A binder for this site on the DUF424 domain-containing protein from Candidatus Woesearchaeota faces a chemical problem: greasy side chains that favor burial lie among charged ones that need water or a polar partner. The candidate here is an 85-residue minibinder. All structures and outcomes below are computed, not measured.

Target sequence: MSFVVTRKDLPEGSILVITDKEVLGKVFVEGKKQLDLSKPFYHGEEKTIEKIKEEIKSTYILHLSGENSVSLGVELGLVDNNRIIWIQNVPHAEVVLEKWS

Starting binder: MKKYKSFEELFKEMKKAMKNASDEEKVEILQFYISLLLELHKKGKFNKADLKKFLKYIDEGFKSKKQKELIEKYVDIEYFLNYIK

Backbone model:
């Protein structure tokens, strides 16, 4: 299972974008809802789960696309089910990570 | 980590961050603040009038062909619109 990851660093905080390789480059449409994973926003490099967990520690905003990426976020206790949107059985979630106090 | 208590507070900070930013920097800033707006929406602090104000700012502030192309490529507007209904 492969994750494609890109990181965007801003003065206010970092965004970590994690996408399942198998859904990258695809467009999903269901009614009026669209998830366009072909956008360059999602382009990045393959990284291991270990490397992803390390990068999450310094991440302010997390974008997750695909079953494995969203499941990872749920497994780590970072993503609530009410933040997940499904389009053609592809989940997507975006969360602001609260820092420890 | 700064927590925003209202749309007006967040919107003011976004406009400040956009000042003197390059087109490439502006789209990264935009994506960052869209994520924060989603958080305000979850807390019930982002209404339809706020959304109209935000979208008007984007429409008026990103008029060039280059700016519009950068937004289409690098900003996940569609997730934002899908989530806030």
């Amino acid at each position: 299972m492969s994750f494609v990851v890109t990181r965007k660093d801003l003065p206010e905080g970092s965004i970590l974008v994690i996408t399942d390789k198998e859904v990258l480059g695809k467009v999903f449409v269901e009614g009026k809802k669209q998830l366009d994973l072909s956008k360059p926003f999602y382009h990045g490099e393959e990284k291991t789960i270990e490397k992803i967990k390390e990068e999450i520690k310094s991440t302010y905003i997390l974008h997750l696309s695909g079953e494995n990426s969203v499941s990872l976020g749920v497994e780590l206790g970072l993503v609530d089910n009410n933040r997940i949107i499904w389009i053609q059985n592809v989940p997507h979630a975006e969360v602001v990570l609260e820092k420890w106090s | 980590m700064k927590k925003y208590k209202s749309f007006e507070e967040l919107f003011k900070e976004m406009k400040k961050a956009m000042k003197n930013a390059s087109d490439e920097e502006k789209v990264e800033i935009l994506q960052f603040y869209i994520s924060l707006l989603l958080e305000l929406h979850k807390k019930g602090k982002f209404n339809k009038a706020d959304l109209k104000k935000f979208l008007k700012y984007i429409d008026e502030g990103f008029k060039s062909k280059k700016q519009k192309e950068l937004i289409e490529k690098y900003v996940d507007i569609e997730y934002f619109l899908n989530y806030i209904k």

Each trial alters the current lead, initially the starting binder, and its changes carry forward only if predicted binding improves. Changed residues belong to the binder, and their contact partners to the target.

Problem: A variant has glutamine in place of Glu72, arginine in place of Tyr74 and leucine in place of Glu78. Tyr74 rests against target Pro40, and both glutamates graze Lys39. Does it retain less affinity than the current lead?

Solution: Yes, far less is predicted. No reliable binding arrangement emerges. Removing acids and adding arginine near target Lys39 may be electrostatically unfavorable.

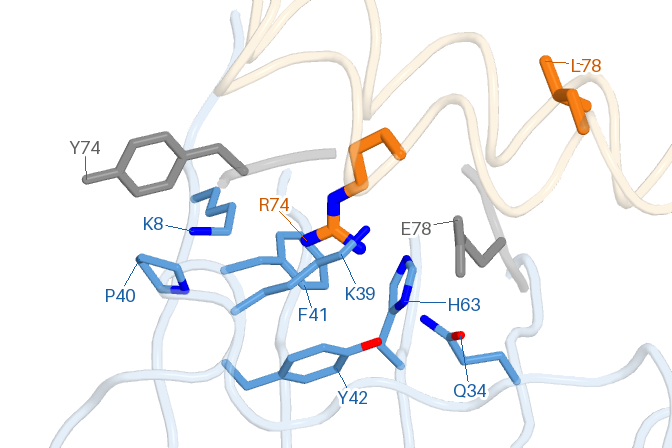
Arginine in place of Tyr74 and leucine in place of Glu78, overlaid on the earlier pose, with old side chains gray, new ones orange and target residues, including Lys39 and Pro40, blue. Throughout, dashed lines are the polar contacts of just the one model drawn; the text goes by what most predictions agree on, which may be fewer bonds.

Problem: Binder Glu39 forms a salt bridge with target Arg83, Val75's backbone hydrogen-bonds to Lys39, and Asn82 touches Lys33. Would tyrosine in place of Glu39, glutamine in place of Val75 and histidine in place of Asn82 beat the current lead?

Solution: Probably not; predicted binding falls far short. The binder cannot be placed with confidence, and the missing salt bridge is one suspect.

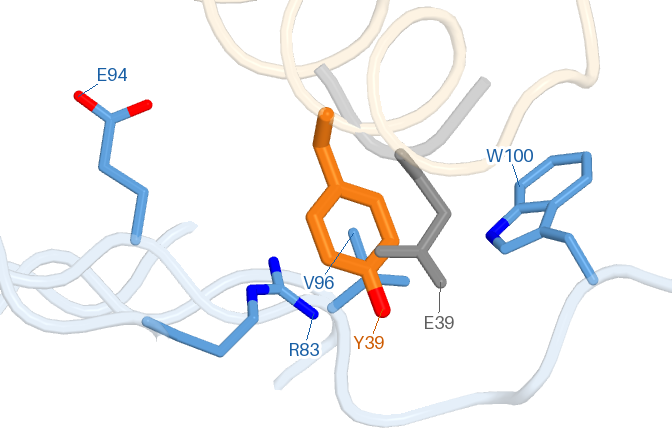
Tyrosine in place of Glu39, near target Arg83 and Val96.

Problem: Binder Lys42 pairs with target Asp80 but sits near positive Arg83; Tyr74 contacts Pro40, and Glu78 grazes Lys39. Claim: tyrosine in place of Lys42, with aspartate in place of both Tyr74 and Glu78, leaves binding about equal. True or false?

Solution: False; the variant is predicted to bind better and becomes the current lead. Binder Tyr42 hydrogen-bonds to target Asp80 and Asn82, Asp78 forms a salt bridge with Lys39, and Asp74 only brushes Pro40. Relieved repulsion and the new charge pair may both help.

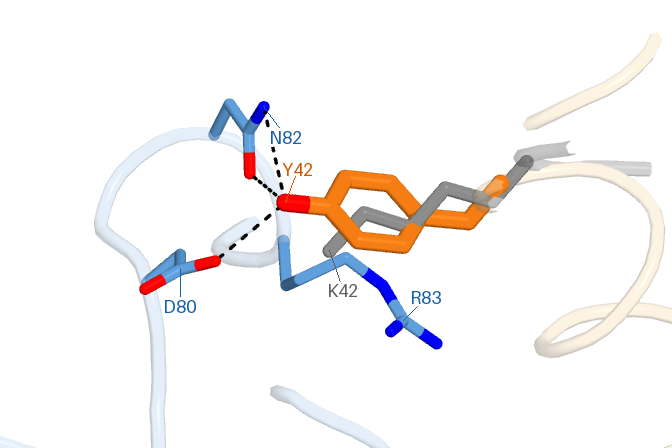
Tyrosine in place of Lys42, beside target Asp80, Asn82 and Arg83.

Problem: Binder Lys2 and Glu39 form salt bridges with target Glu98 and Arg83, respectively. Is affinity likely to rise or fall with glutamate in place of Lys2 and glutamine in place of Glu39?

Solution: It is predicted to fall. The modelled placement is uncertain, but reversing one charge and neutralizing the other presumably sacrifices both bridges.

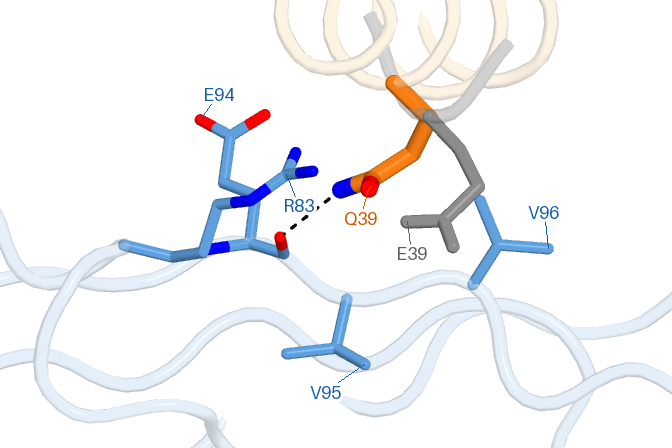
Glutamine in place of Glu39, near target Arg83 and Val96.

Problem: In helix 2, Phe32 nestles among target Leu10, Ile15, Tyr60 and Ile61, while Leu38 skims Glu94. Loop residue Val75 bonds to Lys39 through its backbone. What follows from histidine in place of Phe32, serine in place of Leu38 and asparagine in place of Val75?

Solution: Greatly reduced predicted binding, with no dependable pose. Polar histidine may suit that greasy patch poorly, though any of the changes could contribute.

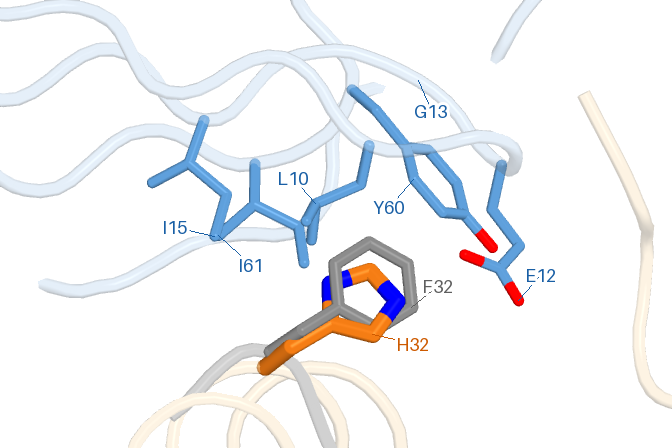
Histidine in place of Phe32, among target Leu10, Ile15, Tyr60 and Ile61.

Problem: Phe32 occupies that same patch, while binder Ile29 now lacks a steady contact. Do threonine in place of Ile29 and leucine in place of Phe32 give the target a stronger partner?

Solution: Yes, a far stronger predicted partner, which becomes the current lead. Leu32 keeps most of the ring's contacts, Thr29 brushes Leu10, and binder Glu28 gains a salt bridge with Lys8 and packing against Leu10. Smaller, still hydrophobic leucine may let the helix settle better, but neither change is tested alone.

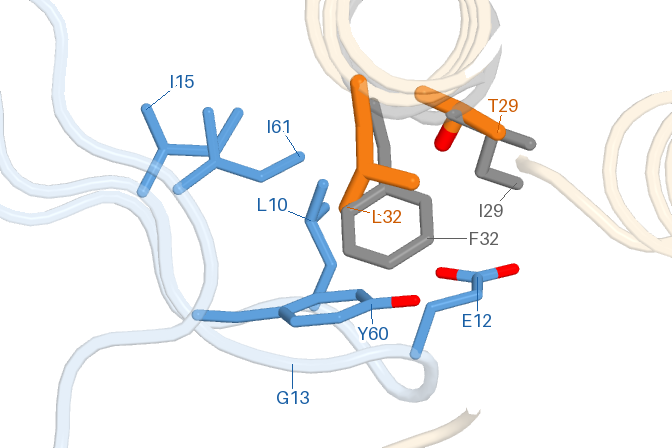
Leucine in place of Phe32 and threonine in place of Ile29, near target Leu10, Glu12 and Tyr60.

Problem: A variant has asparagine in place of Ser6, lysine in place of Glu25 and histidine in place of Tyr79. Only Tyr79, in helix 5, has steady contacts, with target Gln34, Ile85 and His92. Does the variant retain less affinity?

Solution: No, it is predicted to hold more and becomes the current lead. His79 hydrogen-bonds to His92 and the Gln34 backbone, Lys25 grazes Asp9, and Asn6 stays uninvolved. A compact ring that both donates and accepts hydrogen bonds plausibly suits this polar spot.

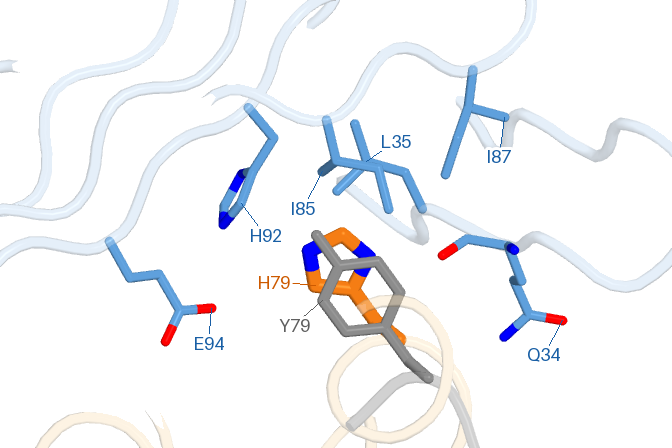
Histidine in place of Tyr79, near target Gln34, Leu35 and His92.

Problem: Binder Glu28 lies against target Lys8 and Leu10; Asn20 and Gly61 make no lasting contact. If built, would a variant with glycine in place of Asn20, valine in place of Glu28 and glutamate in place of Gly61 beat the current lead?

Solution: Probably not; it is expected to fall short. Val28 keeps the same neighbors and the others still make no contact, so these positions offer no clear explanation.

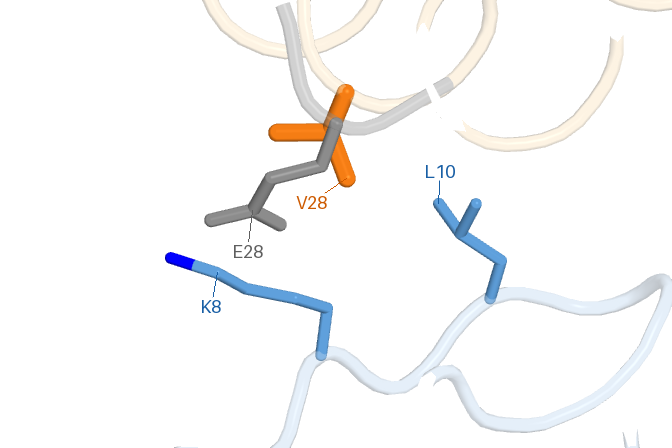
Valine in place of Glu28, beside target Lys8 and Leu10.

Problem: Binder Ser64 lies off the interface, and Lys73's backbone hydrogen-bonds to target Lys39. Claim: threonine in place of Ser64 and aspartate in place of Lys73 leave binding about equal. True or false?

Solution: False; predicted binding is worse. Asp73 keeps the backbone bond but gains no salt bridge. Binder Asn82 loses touch with Ile85, though the cause of the decline is unclear.

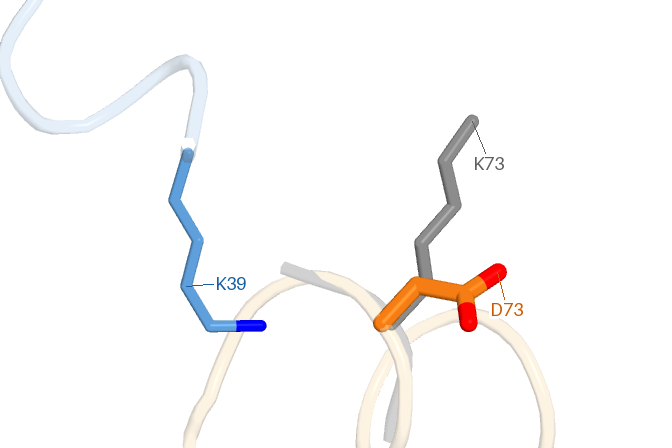
Aspartate in place of Lys73, beside target Lys39.

Problem: Binder Asn82 touches target Lys33 and Ile85 and hydrogen-bonds to the Gln34 backbone; Lys43 skims Ser101, and Asn47 has no partner. Would arginine in place of Lys43, serine in place of Asn47 and isoleucine in place of Asn82 gain or lose affinity?

Solution: A loss is predicted. Arg43 gains a salt bridge with Glu98, but Ile82 retains only Lys33. Its hydrocarbon side chain cannot hydrogen-bond, which may outweigh the gain.

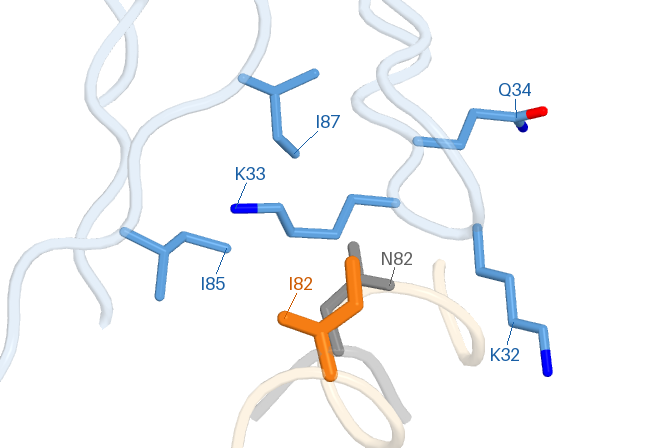
Isoleucine in place of Asn82, near target Lys33, Gln34 and Ile85.

Problem: Binder Glu28 contacts target Lys8 and Leu10, Leu32 fills the hydrophobic patch, and Glu39 pairs with Arg83. How does binding respond to glutamine in place of Glu28, tryptophan in place of Leu32 and arginine in place of Glu39?

Solution: Computed binding drops sharply. The binder shifts, Gln28 loses Lys8, Trp32 hydrogen-bonds to Glu12 but leaves Ile15, and the Arg83 bridge disappears. Excess bulk and charge reversal are both plausible causes.

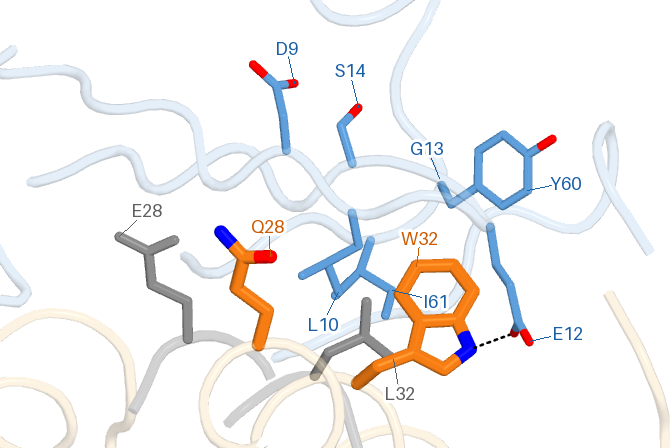
Tryptophan in place of Leu32 and glutamine in place of Glu28, near target Leu10, Glu12 and Tyr60.

Problem: Binder Met1 touches target Gly13, Tyr60 and Trp100; Thr29 brushes Leu10; Leu36 sits against Tyr60, Ile61 and Val96. Do proline in place of Met1, serine in place of Thr29 and phenylalanine in place of Leu36 make a stronger partner?

Solution: No, a much weaker one is predicted. Pro1 loses Gly13, Ser29 has no steady contact, and Phe36 keeps only Tyr60, suggesting poorer hydrophobic fit.

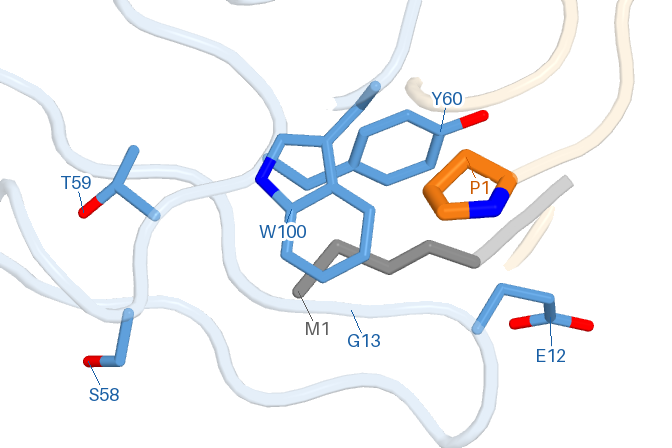
Proline in place of Met1, near target Gly13, Tyr60 and Trp100.

Problem: Binder loop residue Ala21 has no partner, while Asn82 bonds to the target's Gln34 backbone. Does a variant with arginine in place of Ala21 and isoleucine in place of Asn82 retain less affinity?

Solution: Yes, less is predicted. Arg21 forms a salt bridge with Glu12, and Ile82 touches Gln34 without bonding. A new bridge again fails to compensate, which suggests that asparagine's hydrogen bond matters.

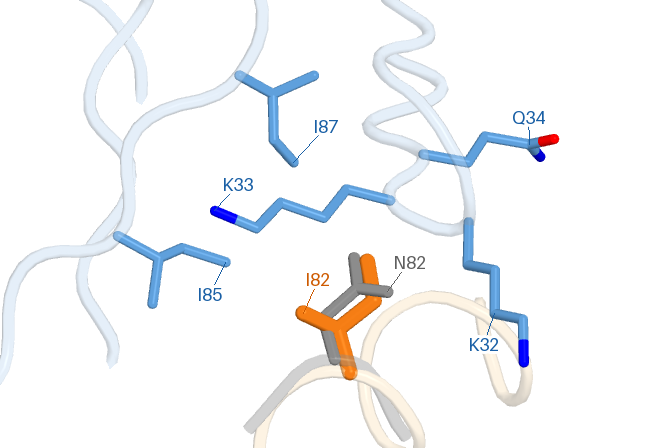
Isoleucine in place of Asn82, beside target Lys33 and Gln34.

Problem: Binder Ser35 hydrogen-bonds to target His63 and Glu94, Asp74 grazes Pro40, and Asp76 bonds to Gln34. Would arginine in place of Ser35, glutamate in place of Asp74 and glutamine in place of Asp76 beat the current lead?

Solution: Probably not; modelled binding is far weaker. Arg35 forms a salt bridge with Glu94, Glu74 stays peripheral, and Gln76 moves to target Phe41 and Tyr42. Binder Leu32 and Leu36 lose some packing, so the long arginine may be displacing the helix.

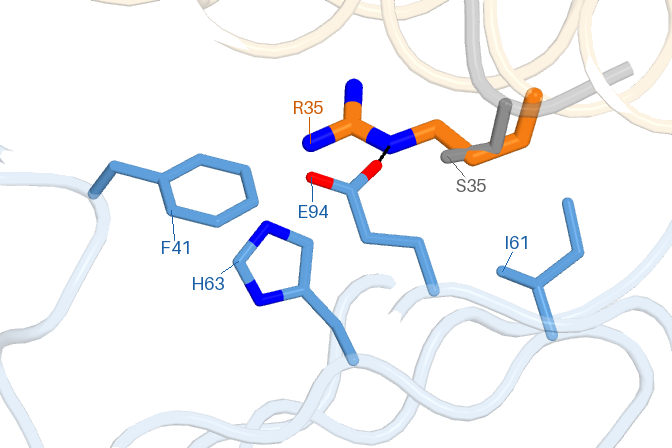
Arginine in place of Ser35, near target Ile61, His63 and Glu94.

Problem: Binder Tyr33 hydrogen-bonds to target Glu12, Lys25 skims Asp9 and Leu10, and Val75 grazes Lys39. Claim: isoleucine in place of Lys25, leucine in place of Tyr33 and alanine in place of Val75 leave binding about equal. True or false?

Solution: False; predicted binding is far worse. Leu33 loses Glu12, while Ile25 and Ala75 make only glancing contact. Binder Lys73 and Asp76 also lose their hydrogen bonds, so valine may help shape that loop.

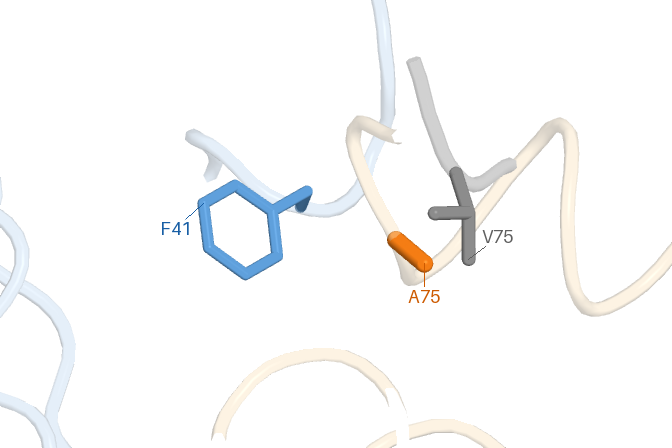
Alanine in place of Val75, with target Phe41.

Problem: Binder Leu32 occupies the hydrophobic patch, Glu39 pairs with target Arg83, and Tyr83 lies against Ile85 and bonds to the His92 backbone. Is affinity likely to rise or fall with isoleucine in place of Leu32, lysine in place of Glu39 and serine in place of Tyr83?

Solution: A steep fall is predicted. The binder moves, Ile32 loses Tyr60, the new lysine pairs with Glu98 instead, and Ser83 scarcely reaches Ile85. Lost packing and the broken Arg83 bridge may share responsibility.

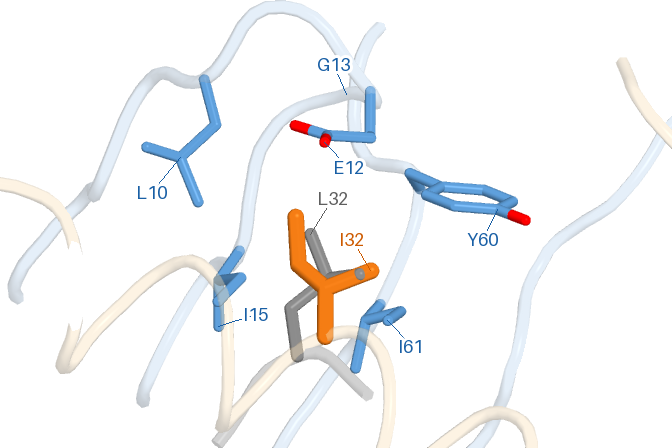
Isoleucine in place of Leu32, among target Leu10, Ile15, Tyr60 and Ile61.

The best design comes from the seventh trial and is predicted to bind far better than the start. It carries Asn6, Lys25, Thr29, Leu32, Tyr42, Asp74, Asp78 and His79.

Final binder: MKKYKNFEELFKEMKKAMKNASDEKKVETLQLYISLLLELHYKGKFNKADLKKFLKYIDEGFKSKKQKELIEKDVDIDHFLNYIK

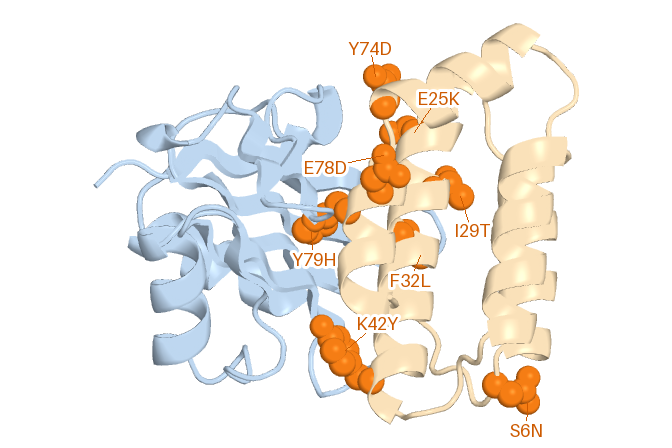
The final complex, with the target pale blue, the binder pale orange and side chains that differ from the start as orange spheres.

Because the changes come in groups, preferences at single positions are inferences. Along binder helix 2, the predictions favor leucines at 32 and 36 against the target patch around Tyr60 and Ile61, tyrosine at 33 for Glu12, and a small hydrogen-bonding residue at 35 for His63 and Glu94. Near target Arg83, they favor an acid at 39 and neutral tyrosine at 42.

Farther along the binder, they favor keeping Val75 and a polar network: Asp76, His79 and Asn82 bonding to target Gln34, and His79 and Tyr83 to His92. They disfavor bulkier replacements for binder Leu32, Ser35 and Leu36, loss of the acid at 39, and trading fitted packing or hydrogen bonds for an extra salt bridge.